A phenylalanine flanked by glycines on neighbouring helical turns gave this site its most distinctive feature, an open hydrophobic surface among charged side chains. It belonged to the target, an HTH marR-type domain-containing protein, against which variants of an 85-residue minibinder were ranked. All structures and effects on binding were computed rather than measured.

Target sequence: MGDGDDGNGDARSLAERAERAARAEQAAEAAGSELVHDFGLLFKAAGRLEQRIDAALRARCGIHHTMFELLIRLCREPGEEVSQAMLAGELVLTSSGTTRLIDRMEEAGLVRRRRPSPTDRRVTVVEATGQGRAVFLEAAAVHAEVVEECFVVPVDDADYTALVRALTAINTAVGGRAERRAGGPGGPGTS

Starting binder sequence: SDELFWEFVEDVREVLEQQGFPEELIDAAIEVLREYEEEYLELGRIDIDRLLDVLFDFADEEGVPDAYELVRDVMFIARVFFADS

Co-folded model of the target and the binder:
């Protein structure tokens, strides 16, 4: 106890400090819970929007959202070769999961594999076929329609403008600050 | 088939470990998927919309940001495994 001559004052002072610390901890926990909830709203809105897009792509284009993501990577830069290894590194899938996805898309006529170099037999380039590019363009249009209907229309103009401004500020702050996790599972497509 | 769902769950664990999610969170998510498997087996197919709702309820219950990011990764994998659903 350290309660000698200052014992009554020290004990009251210690109790007051303990009470303030407890209240500060409770306030910090409540603020943290509200922040996690707000973060959850962002993820749930994005996840539900992605699900609406996935459903529309399946119904109207015959592909699911993950196939669309692969086609984006193939069609993003005309003339640039994209290897199967690069796709495996950029997608949130195992190497075997990526191979299965590409196998299915090749069977559907959306992509093809090619070996560009006889000196490195492990390099496999994946290319969109003419059909794959046509499906990609159709899917991009469906994607835009769903985004407008489900993301833009439900929000009045003032709130939408504020939302876009807020999201822009967040992306600038995170994207401009560090690449510590930028090379992580999502790859470079976030900026 | 329950063999396909088991392969899906194994891929989920492998991906989530590679992404660096906390082991306890991964274990909890896997248990949720094993509970959902009963619905999958009864229907004979995946209900991808239902799976998303189940996983978001899990994330809400965990109450940590990593749980919401985890849900996104699981759904990305599920769409690949259950493309014909």
């Amino acid at each position: 106890m350290g309660d000698g001559d200052d014992g009554n004052g020290d004990a009251r002072s210690l109790a007051e400090r303990a009470e303030r610390a407890a209240r500060a901890e409770q306030a910090a926990e409540a603020a943290g819970s509200e922040l996690v909830h707000d973060f959850g709203l962002l993820f749930k809105a994005a996840g539900r929007l992605e699900q609406r897009i996935d459903a529309a792509l399946r119904a109207r284009c015959g592909i699911h959202h993950t196939m669309f993501e692969l086609l984006i990577r193939l069609c993003r830069e005309p003339g640039e070769e994209v290897s199967q290894a690069m796709l495996a590194g950029e997608l949130v899938l195992t190497s075997s999961g990526t191979t299965r996805l590409i196998d299915r898309m090749e069977e559907a006529g959306l992509v093809r594999r090619r070996r560009p170099s006889p000196t490195d037999r492990r390099v496999t380039v994946v290319e969109a076929t003419g059909q794959g590019r046509a499906v990609f363009l159709e899917a991009a249009a469906v994607h835009a329609e769903v985004v407008e209907e489900c993301f833009v229309v439900p929000v009045d103009d003032a709130d939408y403008t504020a939302l876009v401004r807020a999201l822009t500020a967040i992306n600038t702050a995170v994207g401009g600050r560090a690449e510590r996790r930028a090379g992580g599972p999502g790859g470079p497509g976030t900026s | 088939s329950d063999e396909l769902f088991w392969e899906f769950v194994e891929d989920v664990r492998e991906v989530l470990e590679q992404q660096g999610f906390p082991e306890e969170l991964i274990d909890a998510a896997i248990e949720v998927l094993r509970e959902y498997e009963e619905e999958y087996l009864e229907l004979g197919r995946i209900d991808i919309d239902r799976l998303l709702d189940v996983l978001f309820d899990f994330a809400d219950e965990e109450g940590v940001p990593d749980a919401y990011e985890l849900v996104r990764d699981v759904m990305f994998i599920a769409r690949v495994f259950f493309a014909d659903s």

In the starting model, binder helix 3 ran along target K44, R48 and Q51, helix 4 stretched from target F43 to T66 and L101, and helix 1 met the target loop at L93 and T94. Each variant was made from, and compared with, the working design, initially this sequence.

When D60→Q + R79→T was introduced, the binder was predicted to bind far worse. Binder D60 in helix 3 had formed a salt bridge with target K44, while R79 in helix 4 had paired with target D54 and hydrogen-bonded to Q51. The variant could not be placed reliably on the target. Losing complementary charges was a plausible cause, although neither substitution was tested alone.

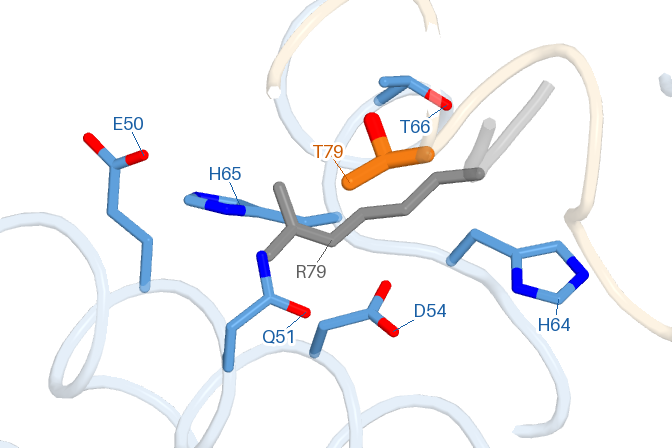
R79→T is shown near target E50, Q51, D54 and H64, with the old side chain gray, the new one orange and target residues blue. Each close-up shows one of several predicted models, with close polar atoms joined by dashes; the discussion ignores those that don't recur across predictions.

F81→V, in binder helix 4, had a neutral influence on predicted binding. Both side chains only grazed target R100, suggesting that the aromatic ring contributed little in this setting. The working design kept F81.

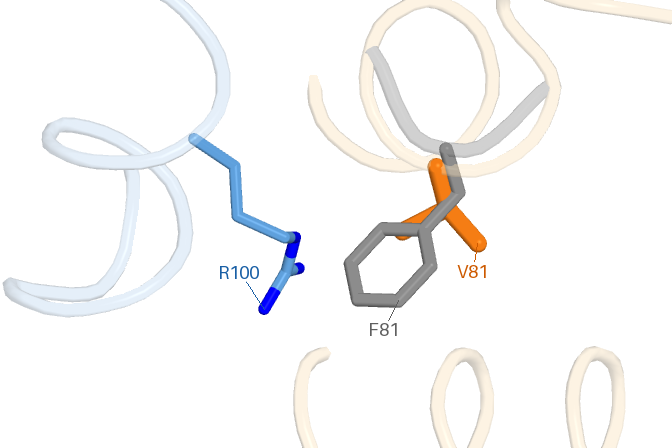
F81→V is shown beside target R100.

As far as modelled binding went, D53→S + D60→M was highly detrimental. These helix 3 aspartates had formed salt bridges with target R48 and K44, respectively, and no dependable binding arrangement emerged without them. Neither serine nor methionine could offset a positive charge. Both variants lacking binder D60 thus fared badly, which implicated that residue without isolating its role.

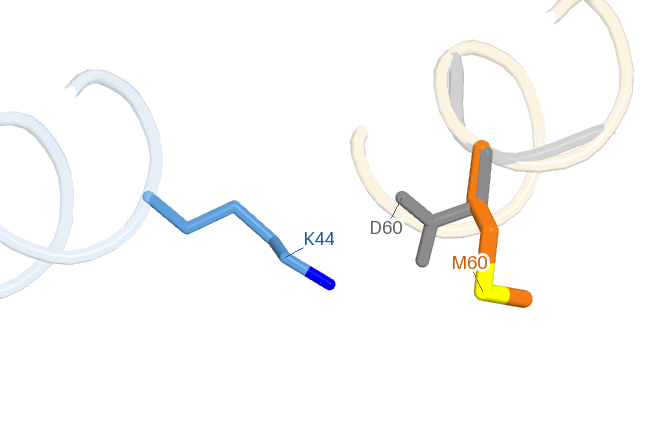
D60→M is shown beside target K44, with the variant laid onto the earlier design's pose.

With G63→Y + I77→M, the binder was expected to hold the target less firmly. The loop glycine had scarcely reached target V36, whereas tyrosine lay against S33 and V36 and hydrogen-bonded to the S33 backbone. In helix 4, methionine remained as marginal to target V92 and L93 as isoleucine had been, and binder F76 lost contact with target E69. These mixed changes did not clearly explain the decline.

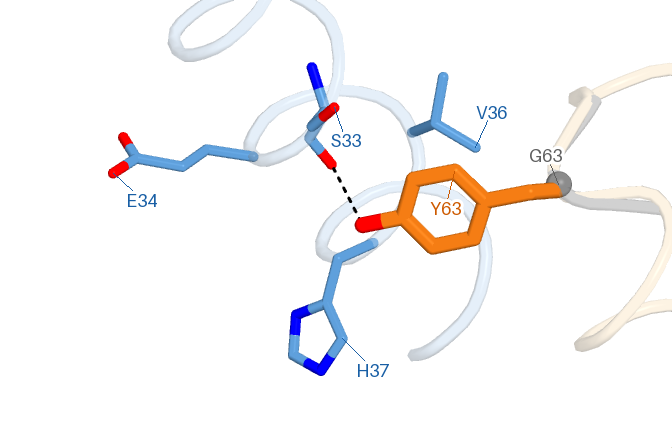
G63→Y is shown with target S33, E34, V36 and H37.

For A83→P, predicted affinity improved, and this variant became the working design. Alanine, in the binder's C-terminal loop, had only brushed target H64 and R104, but proline rested against R104. Elsewhere, binder D11 gained a hydrogen bond to target S96, and binder R79 and V80 reached target H64 and R100, respectively. Proline restricts backbone rotation and may have steadied the end of helix 4.

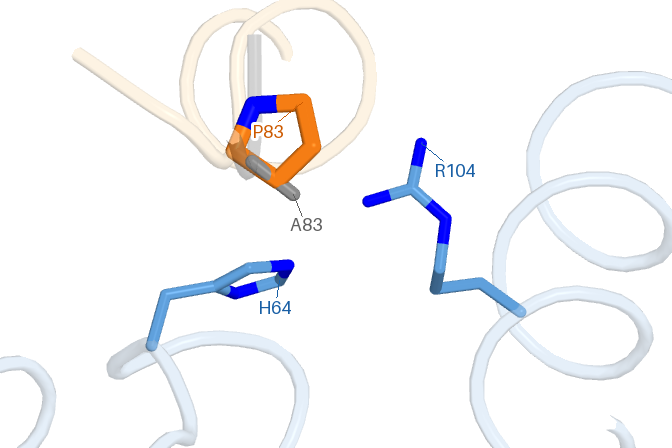
A83→P is shown with target H64 and R104.

When G63→V + I77→K was made, computed binding was far worse. Valine in the binder loop added contacts with target S33 and V36, lysine in helix 4 skirted target L93 and T94, and binder D11 lost its bond to target S96. Both variants altering this pair of positions therefore fell behind despite added contact. The loop may have needed glycine's flexibility, or the helix isoleucine's packing, but the two could not be separated.

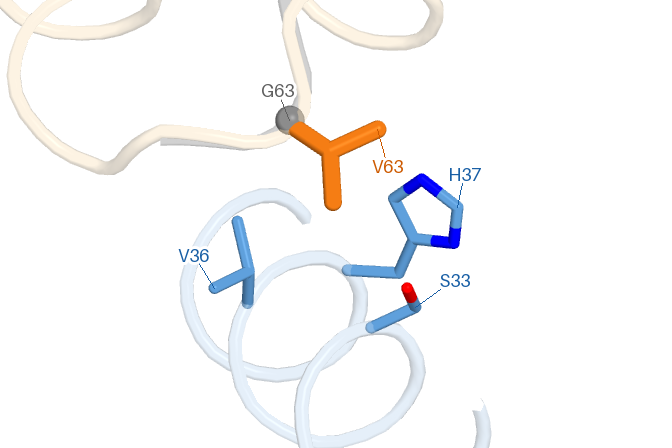
G63→V is shown with target S33, V36 and H37.

Y68→I, within binder helix 4, strongly disfavored binding in the model. Tyrosine had covered target G40 and F43, while isoleucine reached only F43. Binder L52 and V80 also lost contact with target R48 and L101, respectively. Glycine leaves a hollow on a helix surface, which the long, flat ring probably filled better than a short, branched side chain.

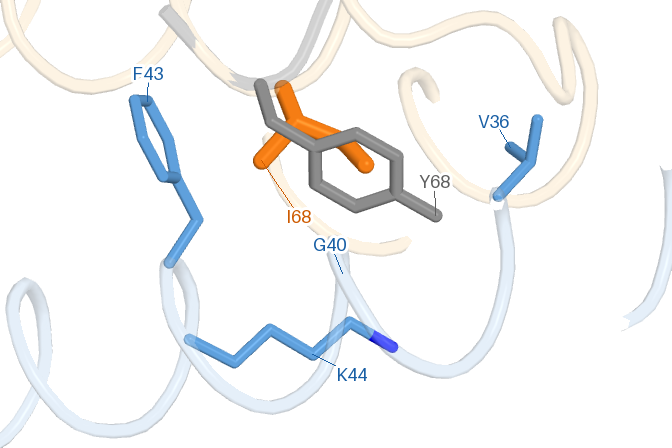
Y68→I is shown with target V36, G40, F43 and K44.

In terms of predicted binding, E14→H was neutral and was not retained. The helix 1 glutamate had leaned on target T94, and histidine largely withdrew from it, so this contact appeared dispensable.

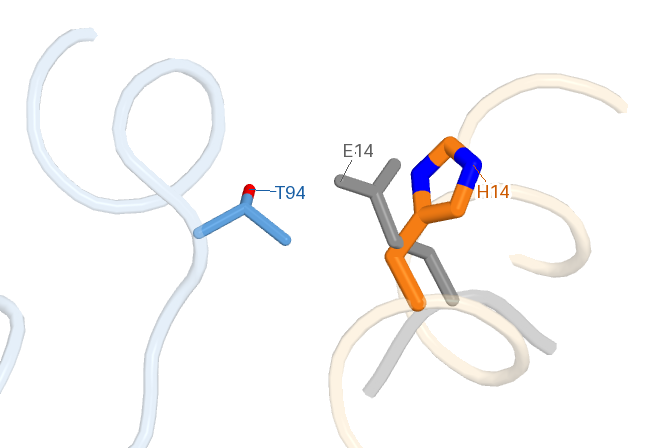
E14→H is shown beside target T94.

With F76→R, the modelled binder held the target more firmly, and the substitution joined P83 in the working design. The helix 4 phenylalanine had sat among target T66, E69, L91, V92 and L93. Arginine preserved the backbone hydrogen bond to T66 and the packing against T66, L91 and L93, while adding a salt bridge to target E69 and a hydrogen bond to the L91 backbone. This partly polar pocket seemed to suit an aliphatic stem ending in a charged hydrogen-bond donor. Binder R79 also gained a salt bridge to target E50.

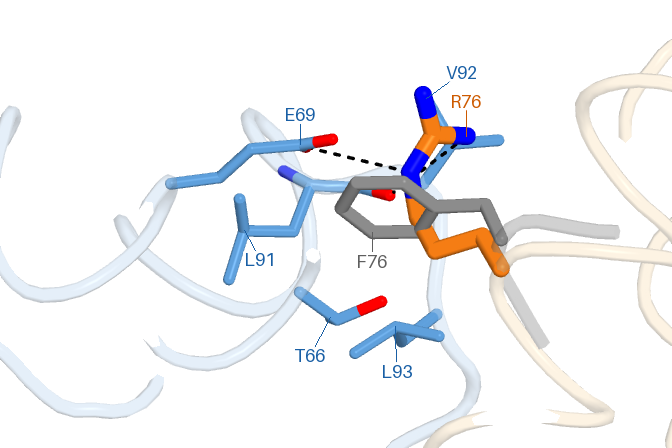
F76→R is shown among target T66, E69, L91, V92 and L93.

After L4→R, computed affinity was maintained. Either residue at this helix 1 position made only glancing contact with target R100, probably too little for the added charge to matter. Leucine stayed.

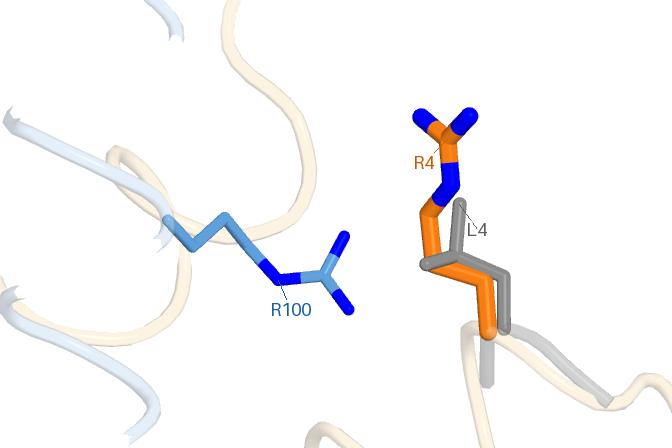
L4→R is shown beside target R100.

When D84→N was made, the binder was predicted to bind about equally well. The amide gave up a salt bridge between the binder's terminal loop and target R104. Ion pairs at an interface edge compete with water, which might explain the tolerance. The working design kept aspartate.

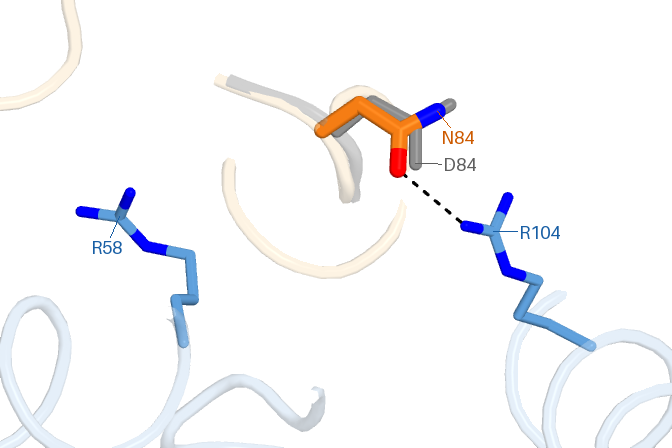
D84→N is shown with target R58 and R104.

R72→H, in binder helix 4, neither favored nor disfavored modelled binding and was set aside. Arginine had paired with target E50, whereas histidine settled against target A46. Either the salt bridge was worth little or the new packing compensated for it.

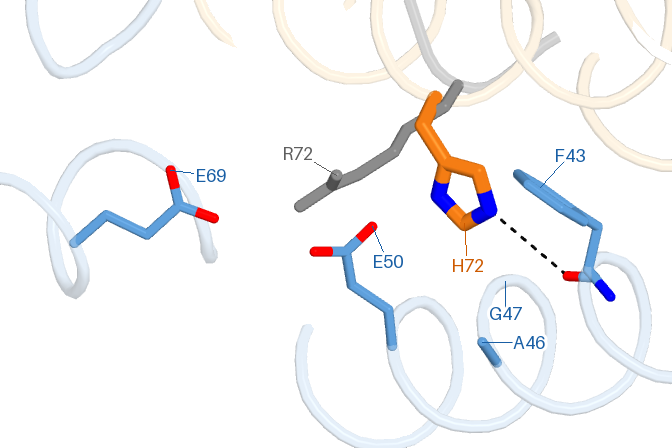
R72→H is shown with target F43, A46, G47 and E50.

As far as computed binding went, D11→S was also neutral. The helix 1 aspartate had hydrogen-bonded to target T94 and S96, while serine hardly reached T94. New contacts from binder F21, D66 and E69 to target R181, including salt bridges, may have offset the loss. D11 was retained.

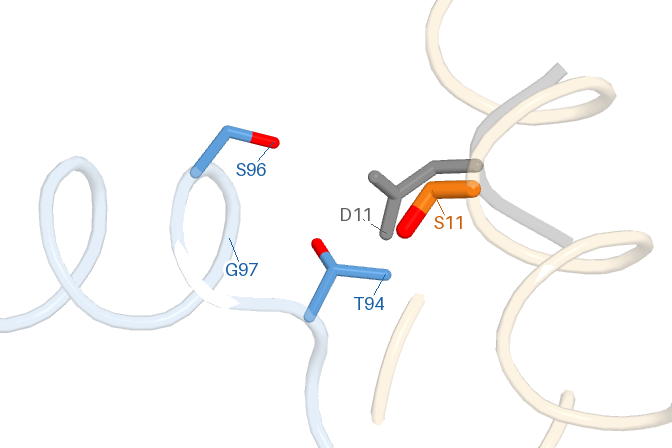
D11→S is shown with target T94, S96 and G97.

With V15→Y, the binder was predicted to hold the target less firmly. Valine in helix 1 had met target L93, and tyrosine spread across V92, L93 and T94. However, binder Q19 lost contact with target V92, and binder R76 no longer packed against target L91, suggesting that the larger ring displaced its neighbours.

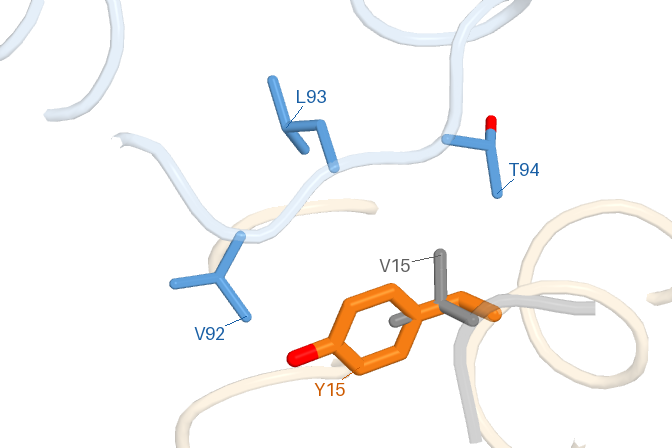
V15→Y is shown against target V92, L93 and T94.

For R76→L, expected affinity worsened. Leucine kept this helix 4 position in contact with target T66 and L93, but could form neither the salt bridge to target E69 nor the hydrogen bond to the L91 backbone. As with phenylalanine, a purely hydrophobic side chain appeared to satisfy only part of the pocket.

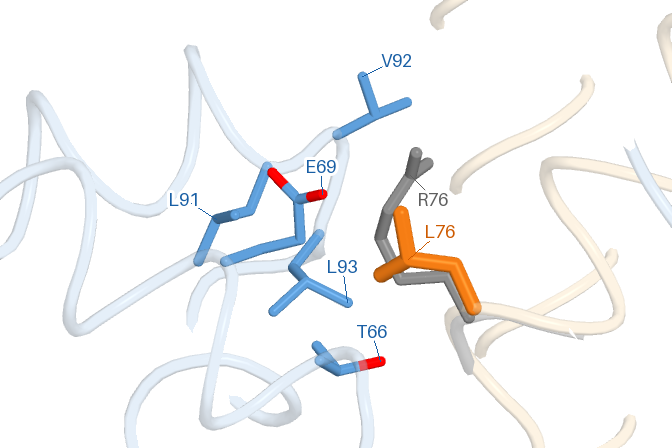
R76→L is shown among target T66, E69, L91, V92 and L93.

When D11→L was introduced, modelled binding was far worse. Leucine still touched target T94 but lacked the hydrogen bonds to T94 and S96. Along helix 1, binder E7 lost its salt bridge to target R100, and binder V15 parted from target L93. Because serine had been tolerated, hydrophobic bulk beside the target's hydroxyl groups seemed a likelier cause than the missing charge alone.

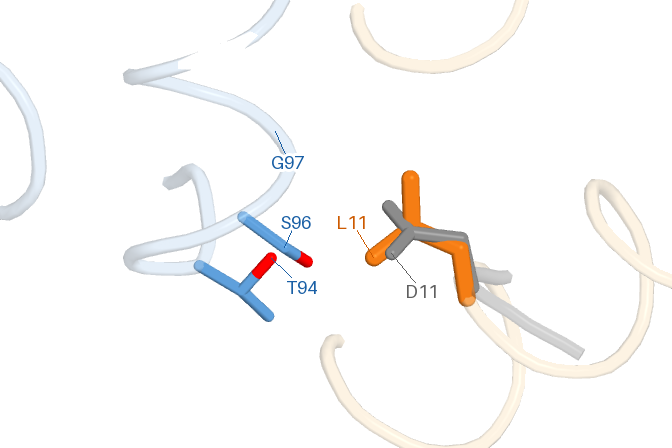
D11→L is shown with target T94, S96 and G97.

I48→W + R72→F favored predicted binding, and both substitutions were carried forward. In helix 3, tryptophan lay against target Q51 and R58, which isoleucine had only skimmed. In helix 4, phenylalanine exchanged the salt bridge with target E50 for a fit over F43, A46 and G47. Binder D49 lost its hydrogen bond to target Q51, and binder R76 lost its salt bridge to target E69 and its packing against L91. Broader aromatic contact plausibly outweighed these losses, although neither substitution could be credited alone.

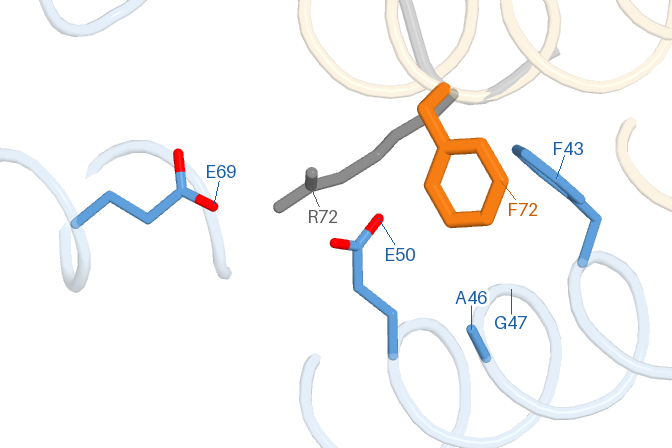
R72→F is shown with target F43, A46, G47 and E50.

The best design overall carried I48→W + R72→F + F76→R + A83→P. It was predicted to bind far better than the starting sequence, with a confidently modelled interface.

Final binder sequence: SDELFWEFVEDVREVLEQQGFPEELIDAAIEVLREYEEEYLELGRIDWDRLLDVLFDFADEEGVPDAYELVFDVMRIARVFFPDS

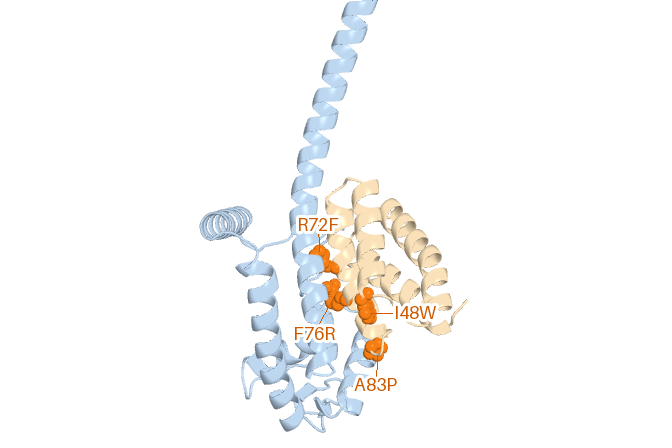
The final complex is shown with the target pale blue, the binder pale orange and side chains differing from the start as orange spheres.

Taken together, the predictions favored aromatic cover for the target surface around G40, F43 and G47, supplied by binder F56, Y68 and F72, the last supported only jointly with W48 beside target Q51 and R58. They preferred arginine at binder position 76, which could both pack and hydrogen-bond near target L91, and proline at 83, against target R104. Complementary charges also appeared important, on the evidence of paired substitutions: binder D53 and D60 opposite target R48 and K44, and binder R79 opposite target E50 and D54. Binder helix 1 fared best with a small polar residue at 11 and a compact hydrophobic one at 15, whereas binder positions 4, 14, 81 and 84 tolerated the substitutions tried. The predictions argued against removing those complementary charges in the pairs tested, replacing binder G63 and I77 together, or giving the binder isoleucine at 68, tyrosine at 15, or leucine at 11 or 76.